The target is a BRCT domain-containing protein from a Flavobacteriaceae bacterium.

Target sequence: MNTKESLQGKAIVISGVFEKYSRKELKAIIGEGGGKASSSISKNTSFILAGDKMGPNKKLKAEELNIEMIGEEEFIKKYI

Starting antibody Fv, numbered sequentially along each chain: VH: QVQLQESGPGLVAPSQSLSITCTVSGFTRRFYDDNWVRQPPGKGLEWLGMIILVGFIRYNSALKSRLSISKDNSKSQVFLKMNSLHTDDTARYYCARFYYYDKDYWGQGTTLTVSS VL: DIVLTQSPASLSASVGETVTITCRASGNIGRRLAWYQQKQGKSPQLLVYYTSKLADGVPSRFSGSGSGTQYSLKINSLQPDDFGSYYCQHSNHEGVTFGGGTKLEIK

Predicted starting complex, target first:
Amino acid sequence: MNTKESLQGKAIVISGVFEKYSRKELKAIIGEGGGKASSSISKNTSFILAGDKMGPNKKLKAEELNIEMIGEEEFIKKYI
Amino acid sequence: QVQLQESGPGLVAPSQSLSITCTVSGFTRRFYDDNWVRQPPGKGLEWLGMIILVGFIRYNSALKSRLSISKDNSKSQVFLKMNSLHTDDTARYYCARFYYYDKDYWGQGTTLTVSS
Amino acid sequence: DIVLTQSPASLSASVGETVTITCRASGNIGRRLAWYQQKQGKSPQLLVYYTSKLADGVPSRFSGSGSGTQYSLKINSLQPDDFGSYYCQHSNHEGVTFGGGTKLEIK
């Protein structure tokens, strides 16, 4: 049995290029699940949904704030 | 148990339009992609298009001008419309819900014959 | 648009034999390739996804491999239940495409 975690109340930064869904589609999926997609990383960021070509500045900030980064496959397996 | 069932007209004349309904039952997950696939007699599978839960639609580029996909979440139904039918559109039409890359759900398909 | 070319188009083999079916993509698909089995009169069923991962309930005598533009499905020790048609499939954020199919018949 595969259990799915809830997107409700999650603050998520989408960064990079993805394979299965577009960034616009991922943003809509997050919103439909009750989460919030934001443009900048903060201490309130739940995790970063990271694709290819994620910029080094966002990666550095995620490390400084100890924010988890997950890829599209893990995001889909956990939440979708 | 998840079930998909296609319902369509069976026989349609050339130049007319096709409308097929896919009714889904037993599915409890919130996010999924609904696909339409057809198979002419004795031939291979051809993907027609898809709609994801949030309403984004993708079409087979070769058929896009003739296709329309929509859904009614309150009735758990997905719709395929194809205009300007040719005899080459004769096929079995399937709806399929790709829950994810590790599990698919397919209907049994419904046959469309395009003939005068 | 990605085009998938399967070979052979048809193949005859005996129970107990090992067969390999190939799928060539028109461009790099990053191992996002699936294999489907379709038995006469039935809907397609997923066998393999992401090149080599077996779908739930699929016997280990099926295996997938490949990278870049070249992919294969191998069926070891063919069983009577394995005869039918096989399709490769690729999907991405633009859509889905299927290969032309391979019909596997009993010799």

All structures and binding outcomes here are computed predictions, not measurements.

## Mutant 1

Where does heavy-chain R30->S/D33->R with light-chain H93->Y land relative to the parent, the best design so far?

Result: Far below it, as predicted.

No reliable pose emerges. In the parent, heavy-chain D33 forms a salt bridge with target K20. Arginine could repel that lysine, though the swaps are not separated.

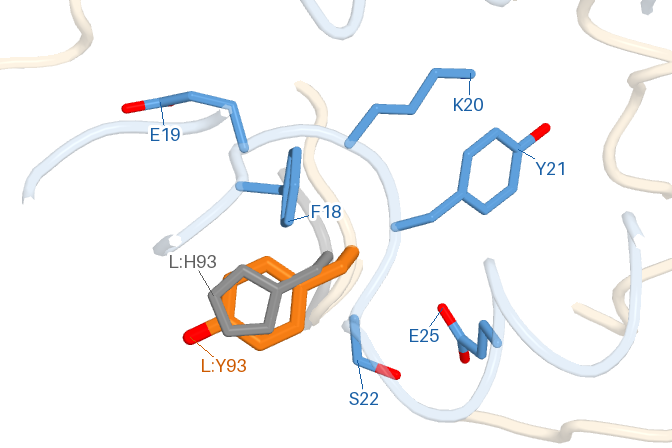
Light-chain H93->Y overlaid on the parent's pose near target E19, K20 and Y21, with the old side chain gray, the new orange and target residues blue. The close-ups each come from a single predicted structure, whose polar contacts are dashed; the discussion ignores those that don't recur across predictions.

## Mutant 2

What is the net effect of heavy-chain F56->W with light-chain R32->M/N92->Q?

Result: A large predicted loss in binding.

The complex cannot be modelled confidently. Methionine gives up light-chain R32's salt bridge to target E19, and tryptophan may crowd the helix where heavy-chain F56 rests.

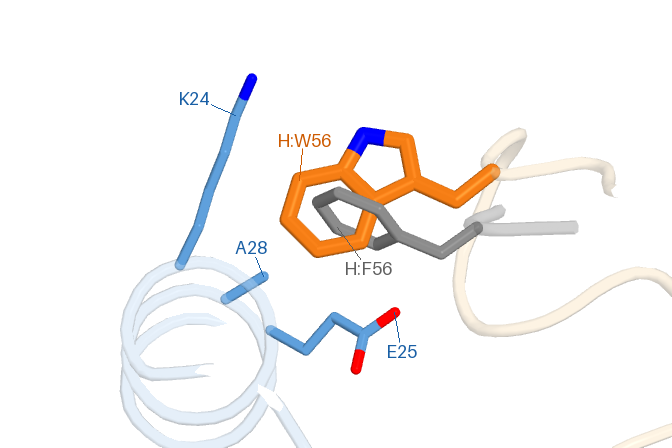
Heavy-chain F56->W beside target K24, E25 and A28.

## Mutant 3

Any binding benefit from heavy-chain F56->R?

Result: None. It is a predicted liability.

The CDR-H2 phenylalanine lies against target K24, E25 and A28. Arginine trades that packing for a salt bridge to E25, while heavy-chain R58 loses its own bridge to E25 and its hydrogen bond to target K20. The arginines may compete for one partner.

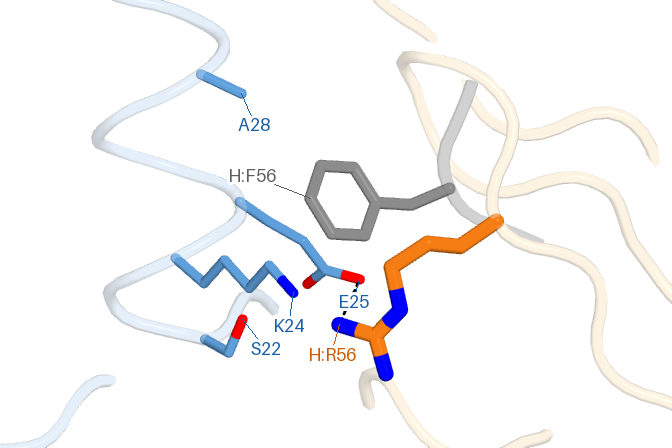
Heavy-chain F56->R beside target K24, E25 and A28.

## Mutant 4

Is heavy-chain F56->W/R58->G/Y100->P better, worse or a tie?

Result: Far worse, by prediction.

The pose is uncertain. Glycine cannot make R58's polar contacts, and proline may distort CDR-H3 where Y100 meets target K20 and I76. Any of the swaps could be responsible.

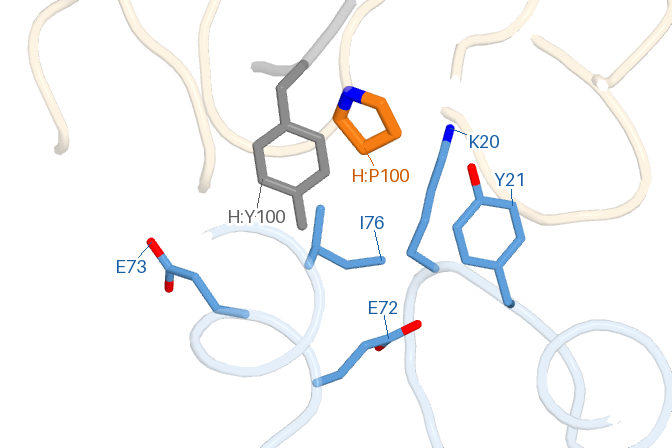
Heavy-chain Y100->P near target K20, Y21 and I76.

## Mutant 5

Where does heavy-chain R29->H/D33->T/V54->I land against the parent?

Result: Far below it in the model.

No dependable pose is found. Threonine lacks D33's charge for pairing with target K20, and isoleucine may fit poorly where V54 meets target A28, I29 and E32.

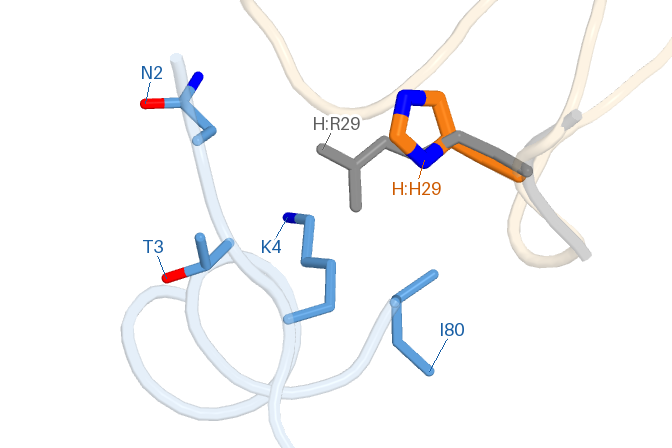
Heavy-chain R29->H overlaid on the parent's pose near target N2 and K4.

## Mutant 6

What is the net effect of light-chain R32->Y/Y50->F/H93->Y?

Result: A predicted gain in binding.

Y32 gives up arginine's salt bridge to target E19, but lies against E19, K20 and I76 and hydrogen-bonds to E72. Y93 keeps histidine's contact with target Y21 and pairs backbones with both E19 and K20. F50 makes no lasting contact, while light-chain R31 gains a salt bridge to target E73. Broader contact plausibly explains the gain, and all three swaps carry forward.

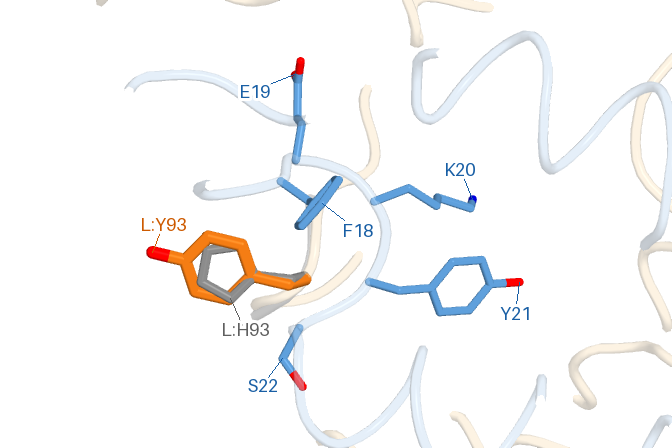
Light-chain H93->Y beside target E19, K20 and Y21.

## Mutant 7

Does binding benefit from heavy-chain R58->F/Y101->W with light-chain I29->V?

Result: No. A large loss is predicted.

The mutant has no trustworthy pose. Phenylalanine cannot replace R58's salt bridge to target E25, and tryptophan may not fit Y101's place against target I76 and K77.

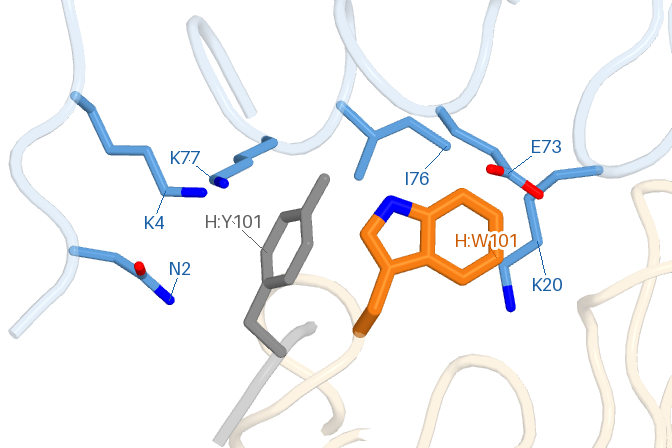
Heavy-chain Y101->W overlaid on the parent's pose near target E73, I76 and K77.

## Mutant 8

Better, worse or tie: heavy-chain D33->Y/Y100->F?

Result: Worse, as computed.

D33 only grazes the target in this parent, whereas Y33 contacts target Y21 and hydrogen-bonds to E25. However, F100 loses tyrosine's contacts with target I76 and I80, and heavy-chain F31 leaves target L7. The lost hydrophobic packing may outweigh the additions.

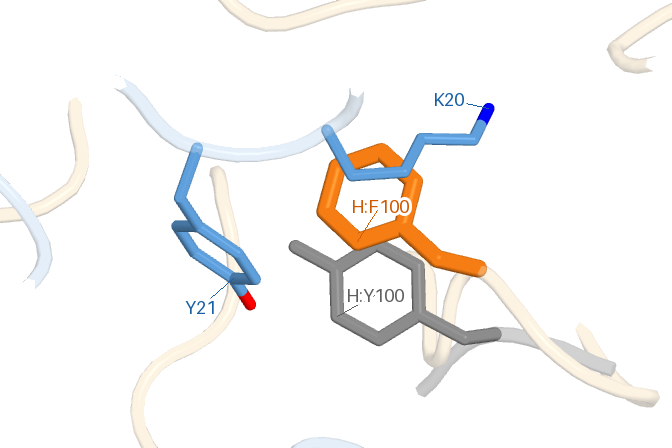
Heavy-chain Y100->F near target K20 and Y21, with the parent overlaid on the new pose.

## Mutant 9

Where does heavy-chain V54->F/D102->Q with light-chain G30->H land?

Result: Far below the parent, by prediction.

F54 keeps valine's contacts with target A28 and E32 but loses I29, suggesting the ring sits less snugly. Light-chain H30 still hydrogen-bonds to target E19, and heavy-chain Q102 remains peripheral. Heavy-chain R58 loses its bond to target K20. These changes hardly explain so large a drop.

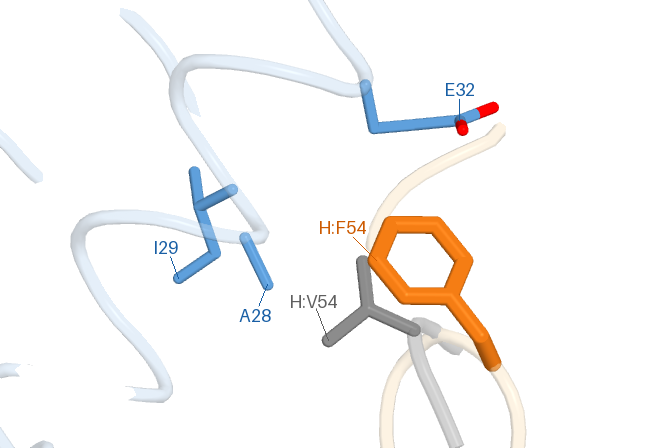
Heavy-chain V54->F beside target A28, I29 and E32.

## Mutant 10

What is the net effect of heavy-chain I52->Y?

Result: A large loss in predicted binding.

I52 nestles against target Y21 and E25. This swap alone leaves the pose unresolved, so the site probably has no room for tyrosine.

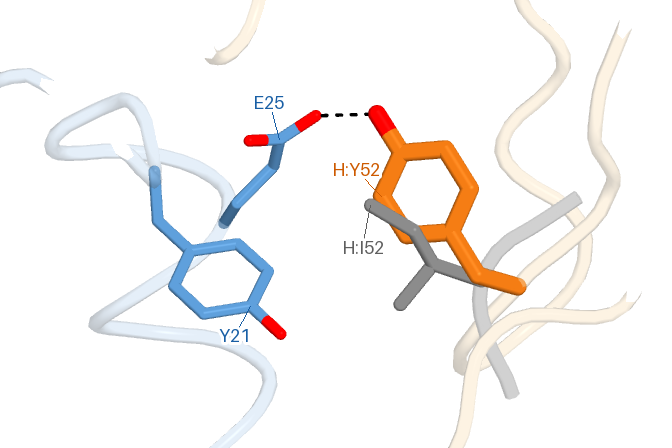
Heavy-chain I52->Y beside target Y21 and E25.

## Mutant 11

Any binding benefit from light-chain S91->E?

Result: Yes, a predicted benefit.

This CDR-L3 serine hydrogen-bonds to target K20. Glutamate instead lies along the lysine and forms a salt bridge, so charge pairing is the likely source of the gain. The swap joins the parent.

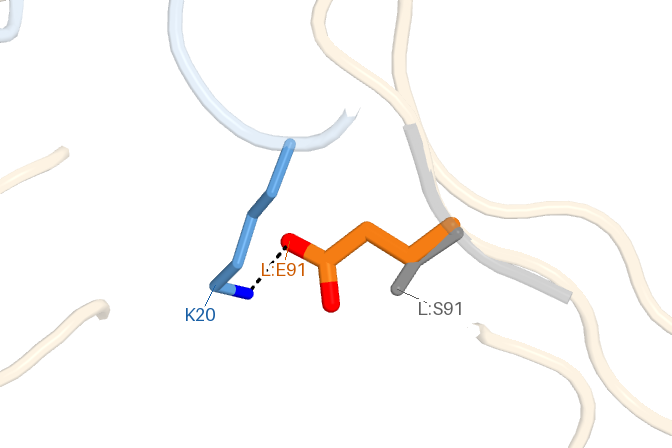
Light-chain S91->E beside target K20.

## Mutant 12

Would you tag light-chain Y32->R as better, worse or a tie?

Result: Worse, in the prediction.

Restoring arginine recovers the salt bridge to target E19 but sacrifices tyrosine's contacts with K20, I76 and E72. The ring's wider coverage seems worth more, which supports a role for Y32 in mutant 6's gain.

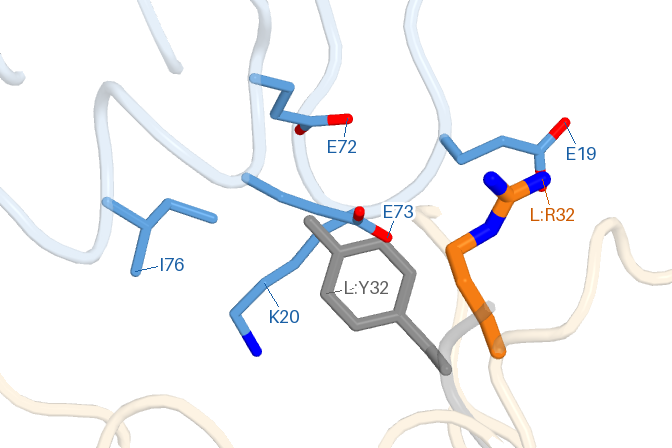
Light-chain Y32->R near target E19, K20, E72 and I76.

## Mutant 13

Where does heavy-chain Y99->V/Y100->G land relative to the parent?

Result: Above it, as modelled.

Position 99 only brushes target I80 either way. Y100 makes little contact in this parent, while G100 hydrogen-bonds to target K20 through its backbone. Heavy-chain Y101 now reaches K20, and light-chain Y32 engages target E73. Removing bulk may let the loops settle closer. Both swaps are kept, with neither tested alone.

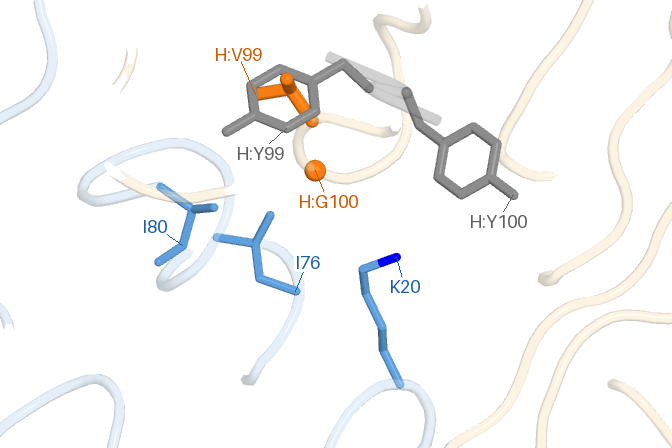
Heavy-chain Y99->V/Y100->G near target K20, I76 and I80, with the parent overlaid on the new pose.

## Mutant 14

What is the net effect of heavy-chain G100->Y with light-chain Y32->R/F50->Y?

Result: A large computed loss in binding.

Heavy-chain Y100 touches target K20 but lacks glycine's backbone bond. Light-chain R32 pairs with target E19 and abandons E73, and light-chain R31 loses its E73 salt bridge. Light-chain position 50 contacts E73 either way. A thinner network around K20 and E73 is a likely cause.

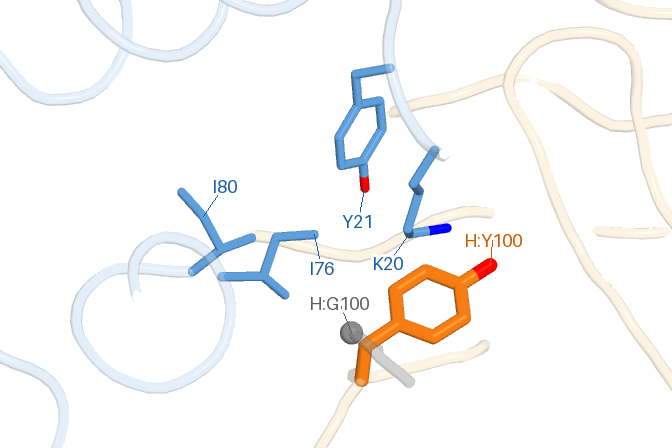
Heavy-chain G100->Y near target K20, Y21 and I76.

## Mutant 15

Does binding benefit from heavy-chain R30->Y/I52->T with light-chain F50->V?

Result: No. It is predicted to suffer.

Heavy-chain Y30 adds contacts with target E32, but T52 loses isoleucine's packing against target Y21 and scarcely reaches E25. Light-chain V50 still meets target E73, though light-chain Y32 lets go of it. Threonine may underfill its site, but the swaps are not separated.

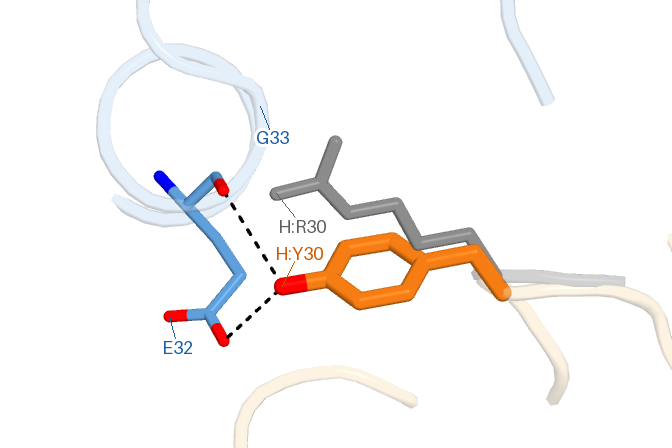
Heavy-chain R30->Y beside target E32 and G33.

## Mutant 16

Better, worse or tie: heavy-chain R29->H?

Result: A predicted tie, so the parent stays.

Histidine removes a positive charge near target K4 but makes no stable contact. This edge position seems to matter little, pointing to the other swaps in mutant 5.

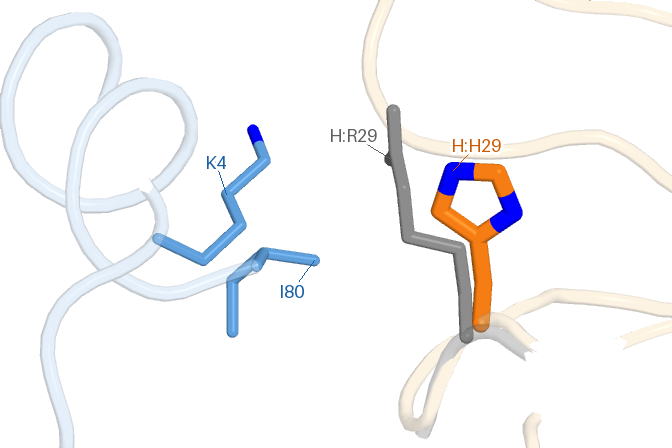
Heavy-chain R29->H near target K4 and I80.

## What the predictions favor

The best design is mutant 13, predicted to bind far better than the start, with a confidently modelled interface. It carries heavy-chain Y99->V/Y100->G and light-chain R32->Y/Y50->F/S91->E/H93->Y.

Final sequence: VH: QVQLQESGPGLVAPSQSLSITCTVSGFTRRFYDDNWVRQPPGKGLEWLGMIILVGFIRYNSALKSRLSISKDNSKSQVFLKMNSLHTDDTARYYCARFVGYDKDYWGQGTTLTVSS VL: DIVLTQSPASLSASVGETVTITCRASGNIGRYLAWYQQKQGKSPQLLVYFTSKLADGVPSRFSGSGSGTQYSLKINSLQPDDFGSYYCQHENYEGVTFGGGTKLEIK

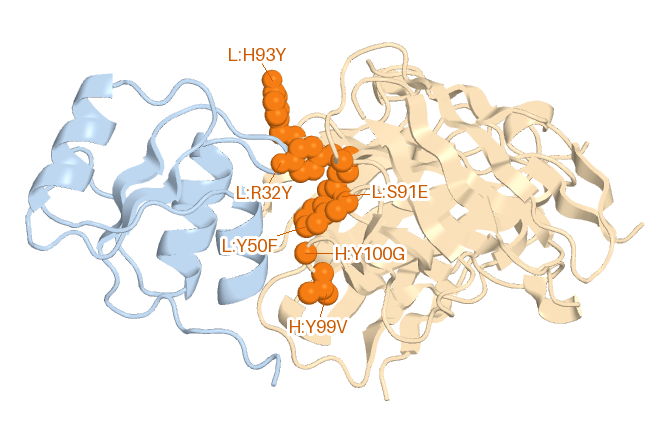
The whole final complex, with the target pale blue, the binder pale orange and side chains that differ from the start as orange spheres.

Around target K20, the predictions favor acidic partners, light-chain E91 and heavy-chain D33, with a compact heavy-chain G100 offering a backbone bond. At target E19 and E73, they favor tyrosine over arginine at light-chain 32, with light-chain R31 supplying a salt bridge to E73. Light-chain Y93 covers target Y21, and heavy-chain Y101 spans K20, E73 and I76.

Along the target helix from K24 to E32, they favor well-fitted hydrophobic side chains: heavy-chain F31, I52, V54 and F56, with R58 pairing with target E25.

The clearest things to avoid are a bulky ring at heavy-chain 52 and trading aromatic packing for arginine's salt bridge at heavy-chain 56 or light-chain 32. Replacing heavy-chain D33, V54 or R58 also looks unfavorable, though that evidence comes only from combined swaps.